# Replacements in a nanobody against a Mycolicibacterium DUF4265 protein

Our target was a DUF4265 domain-containing protein from Mycolicibacterium.

Target sequence: MTRERFDTLGPPPGTRPRGALPMRFEIDTDDEHSWPPANSETLWVLPEPEARTYRVLSIPVLADGIAVNDTVLGEFANDNLMFKGKITSGGHSTIRIFIDHQVEEGILTERIAAIISEVEAAGCTVRRSGWDLIVAVDIPTLDAYEHVYDDCLIPRGEAGELAVESACMTFDT

Starting nanobody, numbered sequentially along the chain: QVQLVESGGGLVQAGGSLRLSCAASGFFFRGLYMAWYRQAPGKEREWVAAIDFFEGEIKYADSVKGRFTISRDNAKNTVYLQMNSLKPEDTAVYYCYVRLTRKYWGQGTQVTVSA

Every structure and binding effect you will meet here was computed, not measured.

## Trial 1: F29E and F53L

Let's begin with the starting nanobody as the parent, our best design so far. Its F29, in CDR1, had no steady contact, while F53, in CDR2, lay against target H101 and L133. It was F29E with F53L that was evaluated, and the result was a looser predicted binder.

The pose shifted. E29 reached target V164, but L53 only grazed target Q102, and CDR3 lost bonds to target D28 and D30, which probably outweighed the gains.

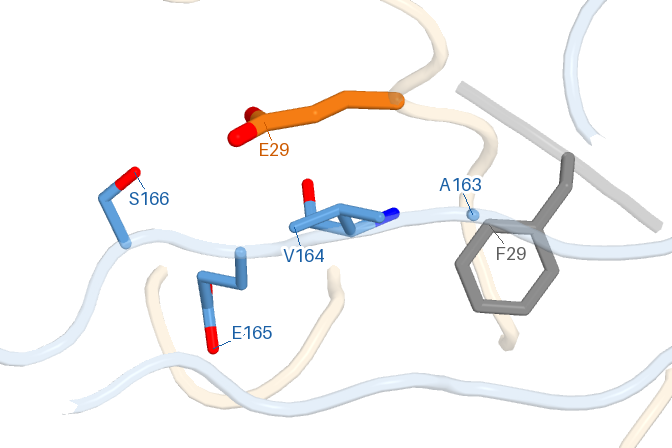
F29E near target A163, V164, E165 and S166, with the old side chain overlaid in gray, the new one in orange and the target in blue. Only one of the repeated predictions is pictured each time, with dashes for its possible hydrogen bonds; the discussion ignores those that don't recur across predictions.

## Trial 2: F53Y, K59N and L100V

Alongside F53, consider the binder's K59, hydrogen-bonded to the backbone of target E32, and CDR3's L100, resting on target F98 and E165 with its backbone bonded to target W35. With these replacements applied, predicted binding was roughly maintained, and the parent stayed.

V100 kept leucine's contacts, suggesting that a smaller hydrophobe sufficed. N59 lost its bond, while Y53 gained one to target D100.

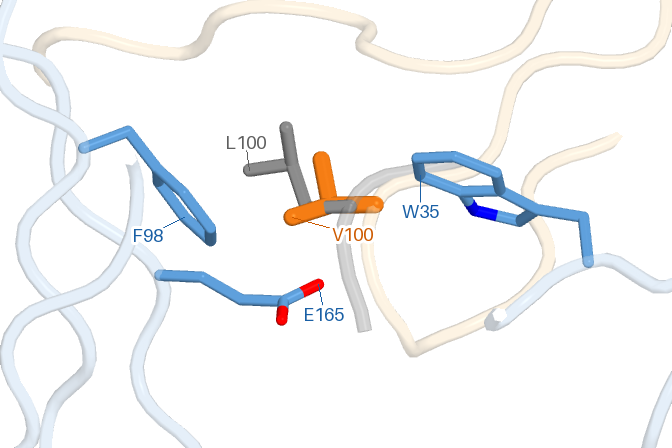
L100V beside target W35, F98 and E165.

## Trial 3: K59D and L100R

Here the lysine that bonded target E32 became an acid, and the leucine on target F98 a base. What this variant did to predicted binding was reduce it sharply.

No reliable pose emerged. Perhaps aspartate was repelled by the acidic target loop, or arginine fitted poorly against F98.

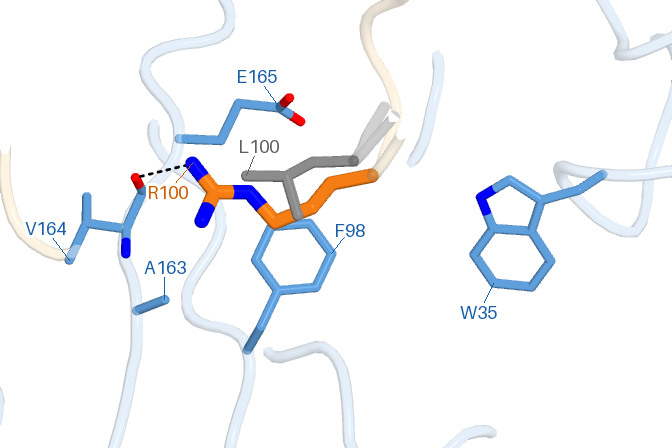
L100R with target W35, F98 and A163 to E165.

## Trial 4: Y97R and L100K

The binder's Y97 hydrogen-bonded to target D30, and L100 still sat on target F98. Seemingly, with both made basic, predicted affinity was far lower than the parent's.

Again the pose was uncertain. Both variants with a long cation at 100 had fared badly, hinting at a nonpolar preference, though each carried another replacement.

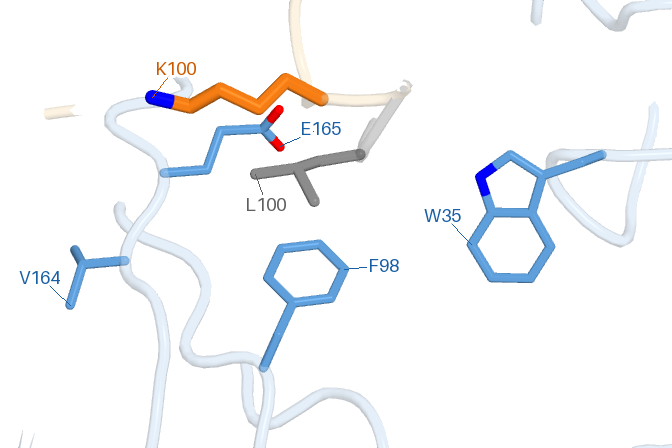
L100K, laid onto the parent's pose, near target W35, F98, V164 and E165.

## Trial 5: D52N, F54Y and T101I

In CDR2, D52 had no regular partner and F54 touched target R3. CDR3's T101 lay on target R96 and F98, hydrogen-bonding to R96 and E165. It was this trio that was replaced, giving a tighter predicted binder and a new parent.

I101 kept the backbone bond to target E165 and added packing on P36 and L62, so this pocket plausibly preferred a hydrophobe to a hydroxyl. But Y54 also settled on target W35 and L133, and N52 bonded the backbone of target H33, so we cannot divide the credit.

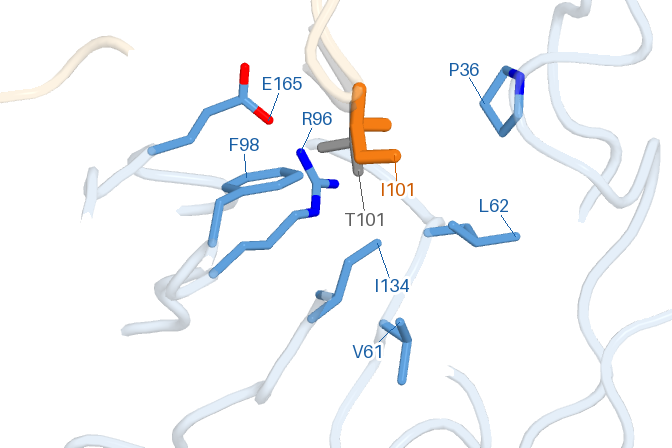
T101I among target P36, L62, R96, F98, I134 and E165.

## Trial 6: F28P, I101S and Y104F

The binder's F28 brushed target A163, I101 occupied its pocket, and Y104 hydrogen-bonded to target E165. With these replacements applied, predicted binding was greatly reduced.

The model offered no dependable pose. Serine offers little nonpolar surface, phenylalanine lacks the bonding hydroxyl, and proline constrains the backbone; any could have mattered.

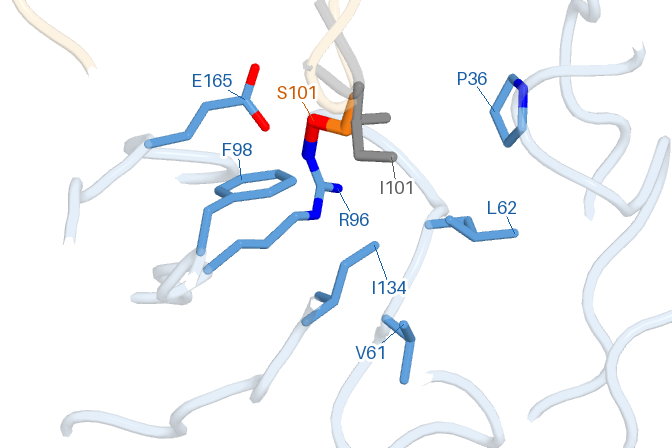
I101S among target P36, L62, R96, F98, I134 and E165.

## Trial 7: F53Y, Y54L and Y104R

By now the binder's F53 had no steady contact, Y54 covered target W35 and L133, and Y104 bonded target E165. What this variant did to predicted binding was weaken it.

Y53 took over the patch that L54 vacated. R104 formed a salt bridge with target E165, but the binder's R102 stopped packing on target D64 and E165. The two arginines may have competed.

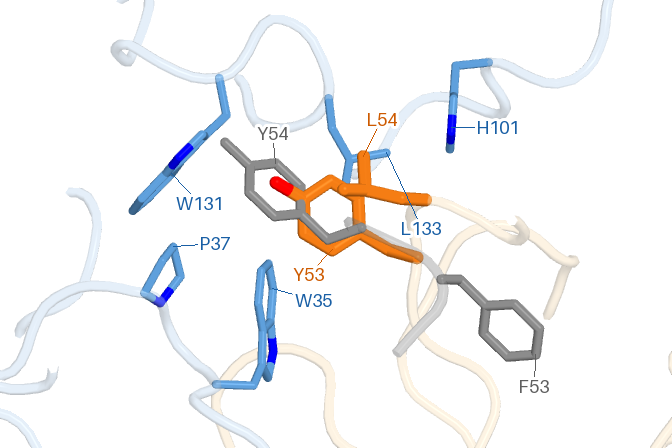
Y54L and F53Y near target W35, P37, H101, W131 and L133.

## Trial 8: Y33L, E55N and Y104P

CDR1's Y33 bonded target H33 and leaned on H33 and W35. The binder's E55 was unengaged, and Y104 still held target E165. Seemingly, this variant's predicted affinity was much lower.

With no trustworthy pose, we can only suspect the loss of both bonding tyrosines, or proline distorting the end of CDR3.

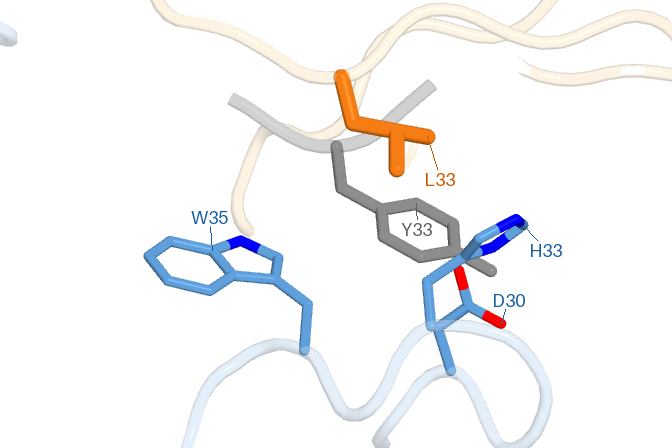
Y33L near target D30, H33 and W35.

## Trial 9: F27Y and L100A

The binder's F27 skimmed target A163, and L100 lay on target F98 and E165. It was F27Y with L100A that was evaluated, and the result was predicted to bind about as tightly as the parent, which we kept.

Even alanine retained F98 and the backbone bond to target W35, so bulk seemed optional here. Y27 made no lasting contact, while the binder's F28 found target I154, G157 and E158.

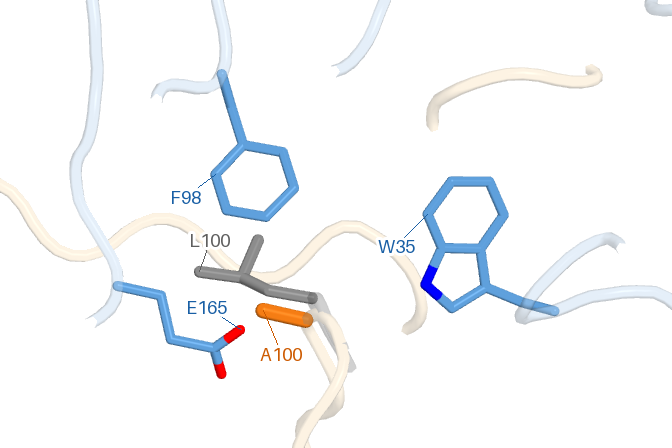
L100A beside target W35, F98 and E165.

## Trial 10: E55Y and G56D

Neither E55 nor G56, both in CDR2, had a steady target contact. With these replacements applied, predicted binding was enhanced, and the variant became the parent.

Y55 spread across target R3, R5, W35 and P37 and bonded the backbone of E4. Aromatic rings pack well against arginine and proline, a plausible explanation. D56 showed no steady contact here, but later models of this design paired it with target R3, so either replacement could have helped.

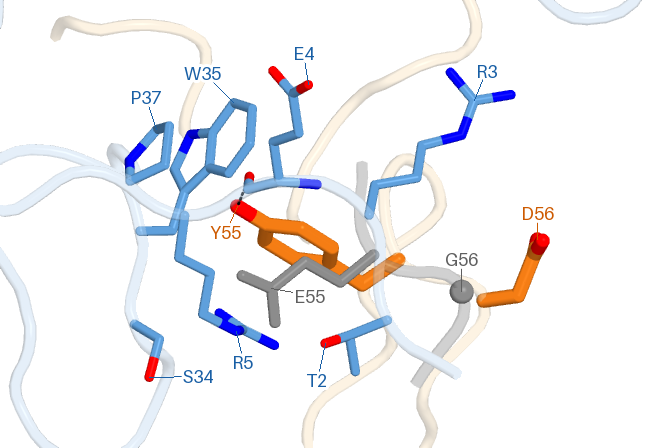
E55Y and G56D near target T2 to R5, S34, W35 and P37.

## Trial 11: F29S, Y55L and R102N

The binder's F29 touched target D100, and Y55 covered the target's N-terminal residues. CDR3's R102 salt-bridged target D64 and bonded the backbones of S166 and A167, but sat near the like-charged R96. What these replacements did to predicted binding was essentially nothing, so the parent remained.

S29 lost contact, and L55 touched only target S34. N102 gave up D64 but hydrogen-bonded to target R96. Relief from charge repulsion may have offset the losses.

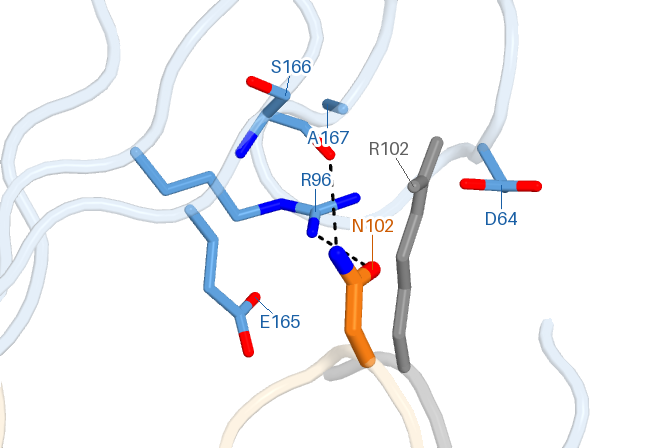
R102N among target D64, R96, E165, S166 and A167.

## Trial 12: A35S and I101P

The binder's A35 had no steady contact, whereas I101 packed on target P36, L62, R96, F98 and I134. Seemingly, this variant's predicted affinity was lower.

S35 remained unengaged. P101 lost P36, L62 and the backbone bond to target E165. Proline has no amide hydrogen to donate, which likely contributed.

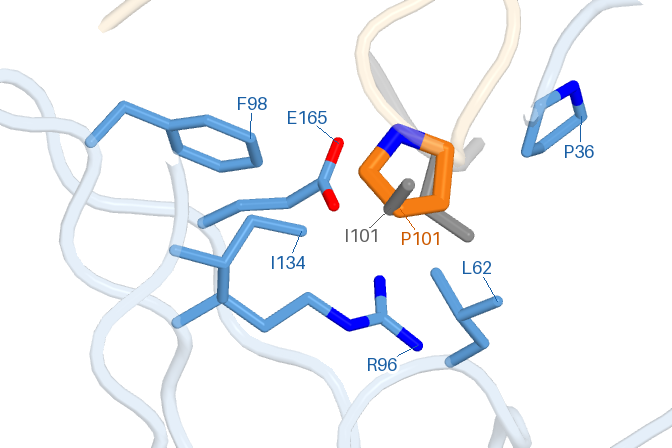
I101P among target P36, L62, R96, F98, I134 and E165.

## Trial 13: F27L and E57Q

The binder's F27 now lacked a steady partner, while CDR2's E57 salt-bridged target R5. It was this pair that was replaced, yielding a tighter predicted binder that we carried forward.

Q57 held R5 through a hydrogen bond, and L27 just reached target V164. These contacts hardly explain the gain. It may have been indirect, since binder F28, Y33 and Y55 added packing on target V164, D30 and E4, respectively.

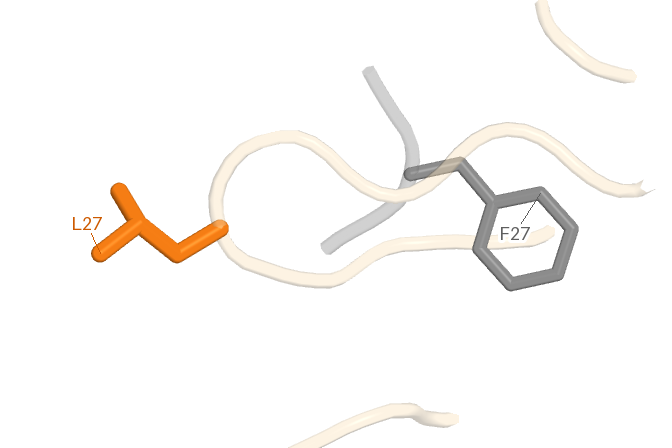
F27L, with the old binder overlaid on the new pose and no target residue near enough to draw.

## Trial 14: D56E, I101E and R102E

Binder D56 and R102 formed salt bridges with target R3 and D64, respectively, and I101 sat in its pocket. With glutamate at all three, predicted binding was sharply reduced.

E56 lost R3. E101 paired with target R96 but left F98 and I134, and both CDR3 glutamates lay close to target D64 and E165. Repulsion and lost packing probably overwhelmed the new salt bridge.

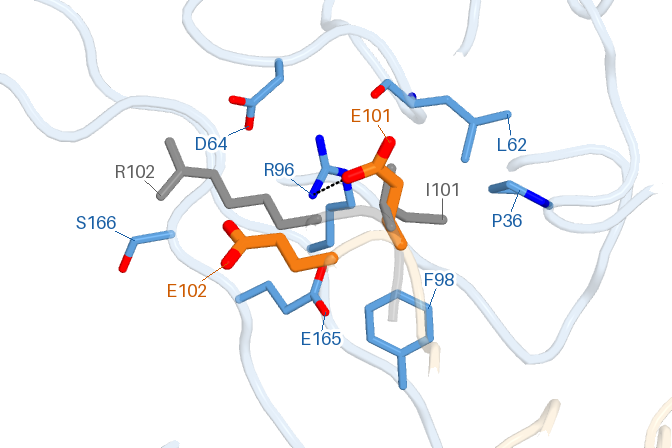
I101E and R102E near target L62, D64, R96, F98 and E165.

## Trial 15: F29S and G31A

In CDR1, F29 only brushed target A163, and G31 had no regular contact. What this variant did to predicted binding was reduce it.

Neither new residue engaged the target, but the binder's F28 lost target I154, E158 and its backbone bond to V164. Since F29S had appeared in a neutral variant, glycine's flexibility may have helped position F28, though G31A was never tested alone.

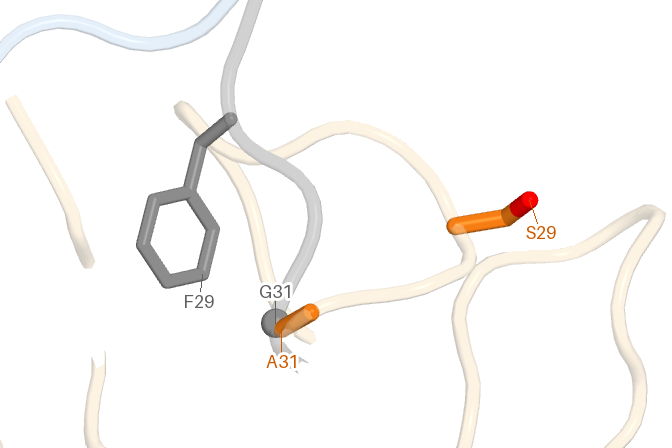
F29S and G31A, with the old binder overlaid on the new pose and no target residue near enough to draw.

## Trial 16: L32A, D56Y and I101L

CDR1's L32 packed against target W35, F98 and L133, D56 paired with target R3, and I101 reached target I134. Seemingly, this variant's predicted affinity was far lower.

A32 lost its contacts and Y56 merely grazed target M1, while L101 kept most of the pocket but not I134. The lost hydrophobic packing and salt bridge were likely costs.

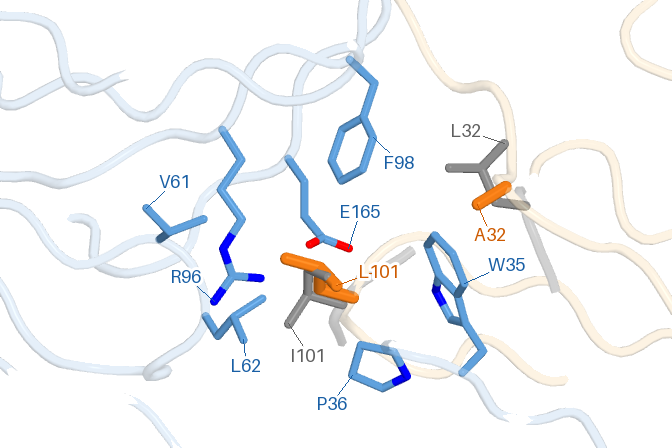
I101L and L32A near target W35, P36, L62, R96, F98 and E165.

## Trial 17: K59I and I101V

The binder's K59 now salt-bridged target D31, and I101 lay on target L62, R96, F98 and I134. It was K59I with I101V that was evaluated, and the result was a looser predicted binder.

I59 traded its salt bridge for packing on target H33. V101 no longer reached F98 or I134, suggesting that valine was too short, although the binder's F28 also lost contacts.

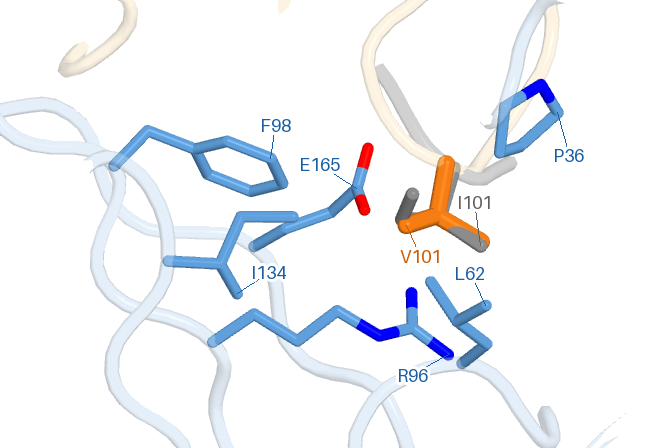
I101V among target P36, L62, R96, F98, I134 and E165.

## Trial 18: Y54A and D56P

The binder's Y54 nestled among target W35, H101, W131 and L133, hydrogen-bonding to W131, while D56 held target R3. With these replacements applied, predicted binding was greatly reduced.

Both new residues only skimmed target Q102, and the binder's Y55 lost target E4. Removing the ring and stiffening the loop probably unseated this part of CDR2.

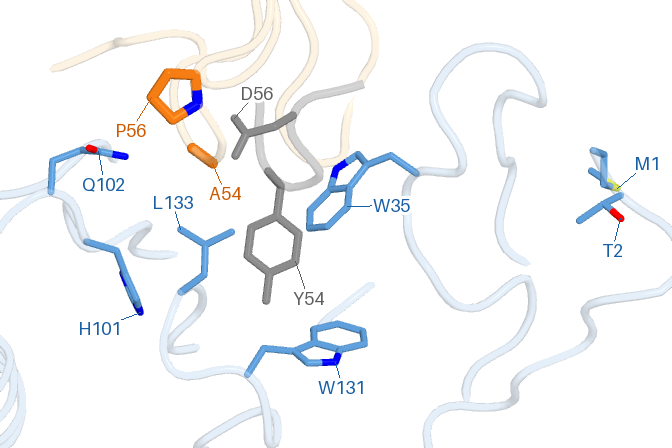
Y54A and D56P near target M1, W35, H101, Q102, W131 and L133.

## What this target wanted

The best design came from trial 13 and carried F27L, D52N, F54Y, E55Y, G56D, E57Q and T101I. It was predicted to bind far better than the start, with moderate confidence in its interface.

Final nanobody: QVQLVESGGGLVQAGGSLRLSCAASGLFFRGLYMAWYRQAPGKEREWVAAINFYYDQIKYADSVKGRFTISRDNAKNTVYLQMNSLKPEDTAVYYCYVRLIRKYWGQGTQVTVSA

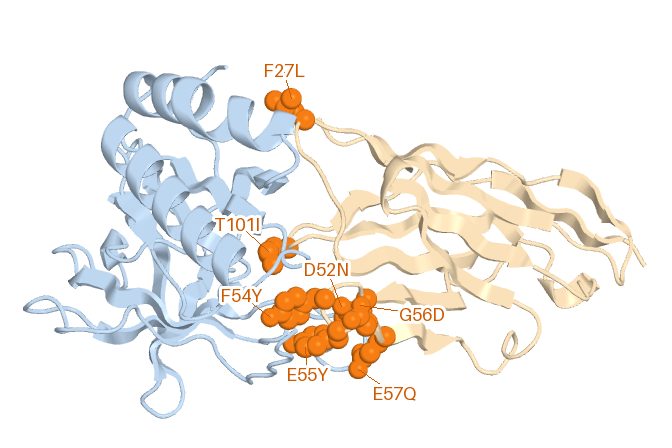
The final complex, with the target pale blue, the binder pale orange and replaced side chains as orange spheres.

So what should you take home, remembering that replacements always came in groups? In CDR3, the predictions favored isoleucine at 101, filling the target's L62, F98 and I134 pocket, and a nonpolar residue at 100, even a small one. Both made backbone bonds to the target. Around them, binder Y97, R99, R102, K103 and Y104 met the acidic target residues D28, D30, D64 and E165, although a variant with asparagine at 102 held its own.

In CDR2, they favored tyrosine at 54 against target W35 and L133, with Y55, D56 and Q57 facing the target's N-terminal arginines and K59 facing target D31. Leucine at 55 was tolerated in one combination. In CDR1, they favored hydrophobic F28 against the target helix around I154, with L32 and Y33 on target W35.

The predictions argued against long basic side chains at 100, acids at 101 and 102, proline or shorter side chains at 101, and trimming binder residues 32 or 54.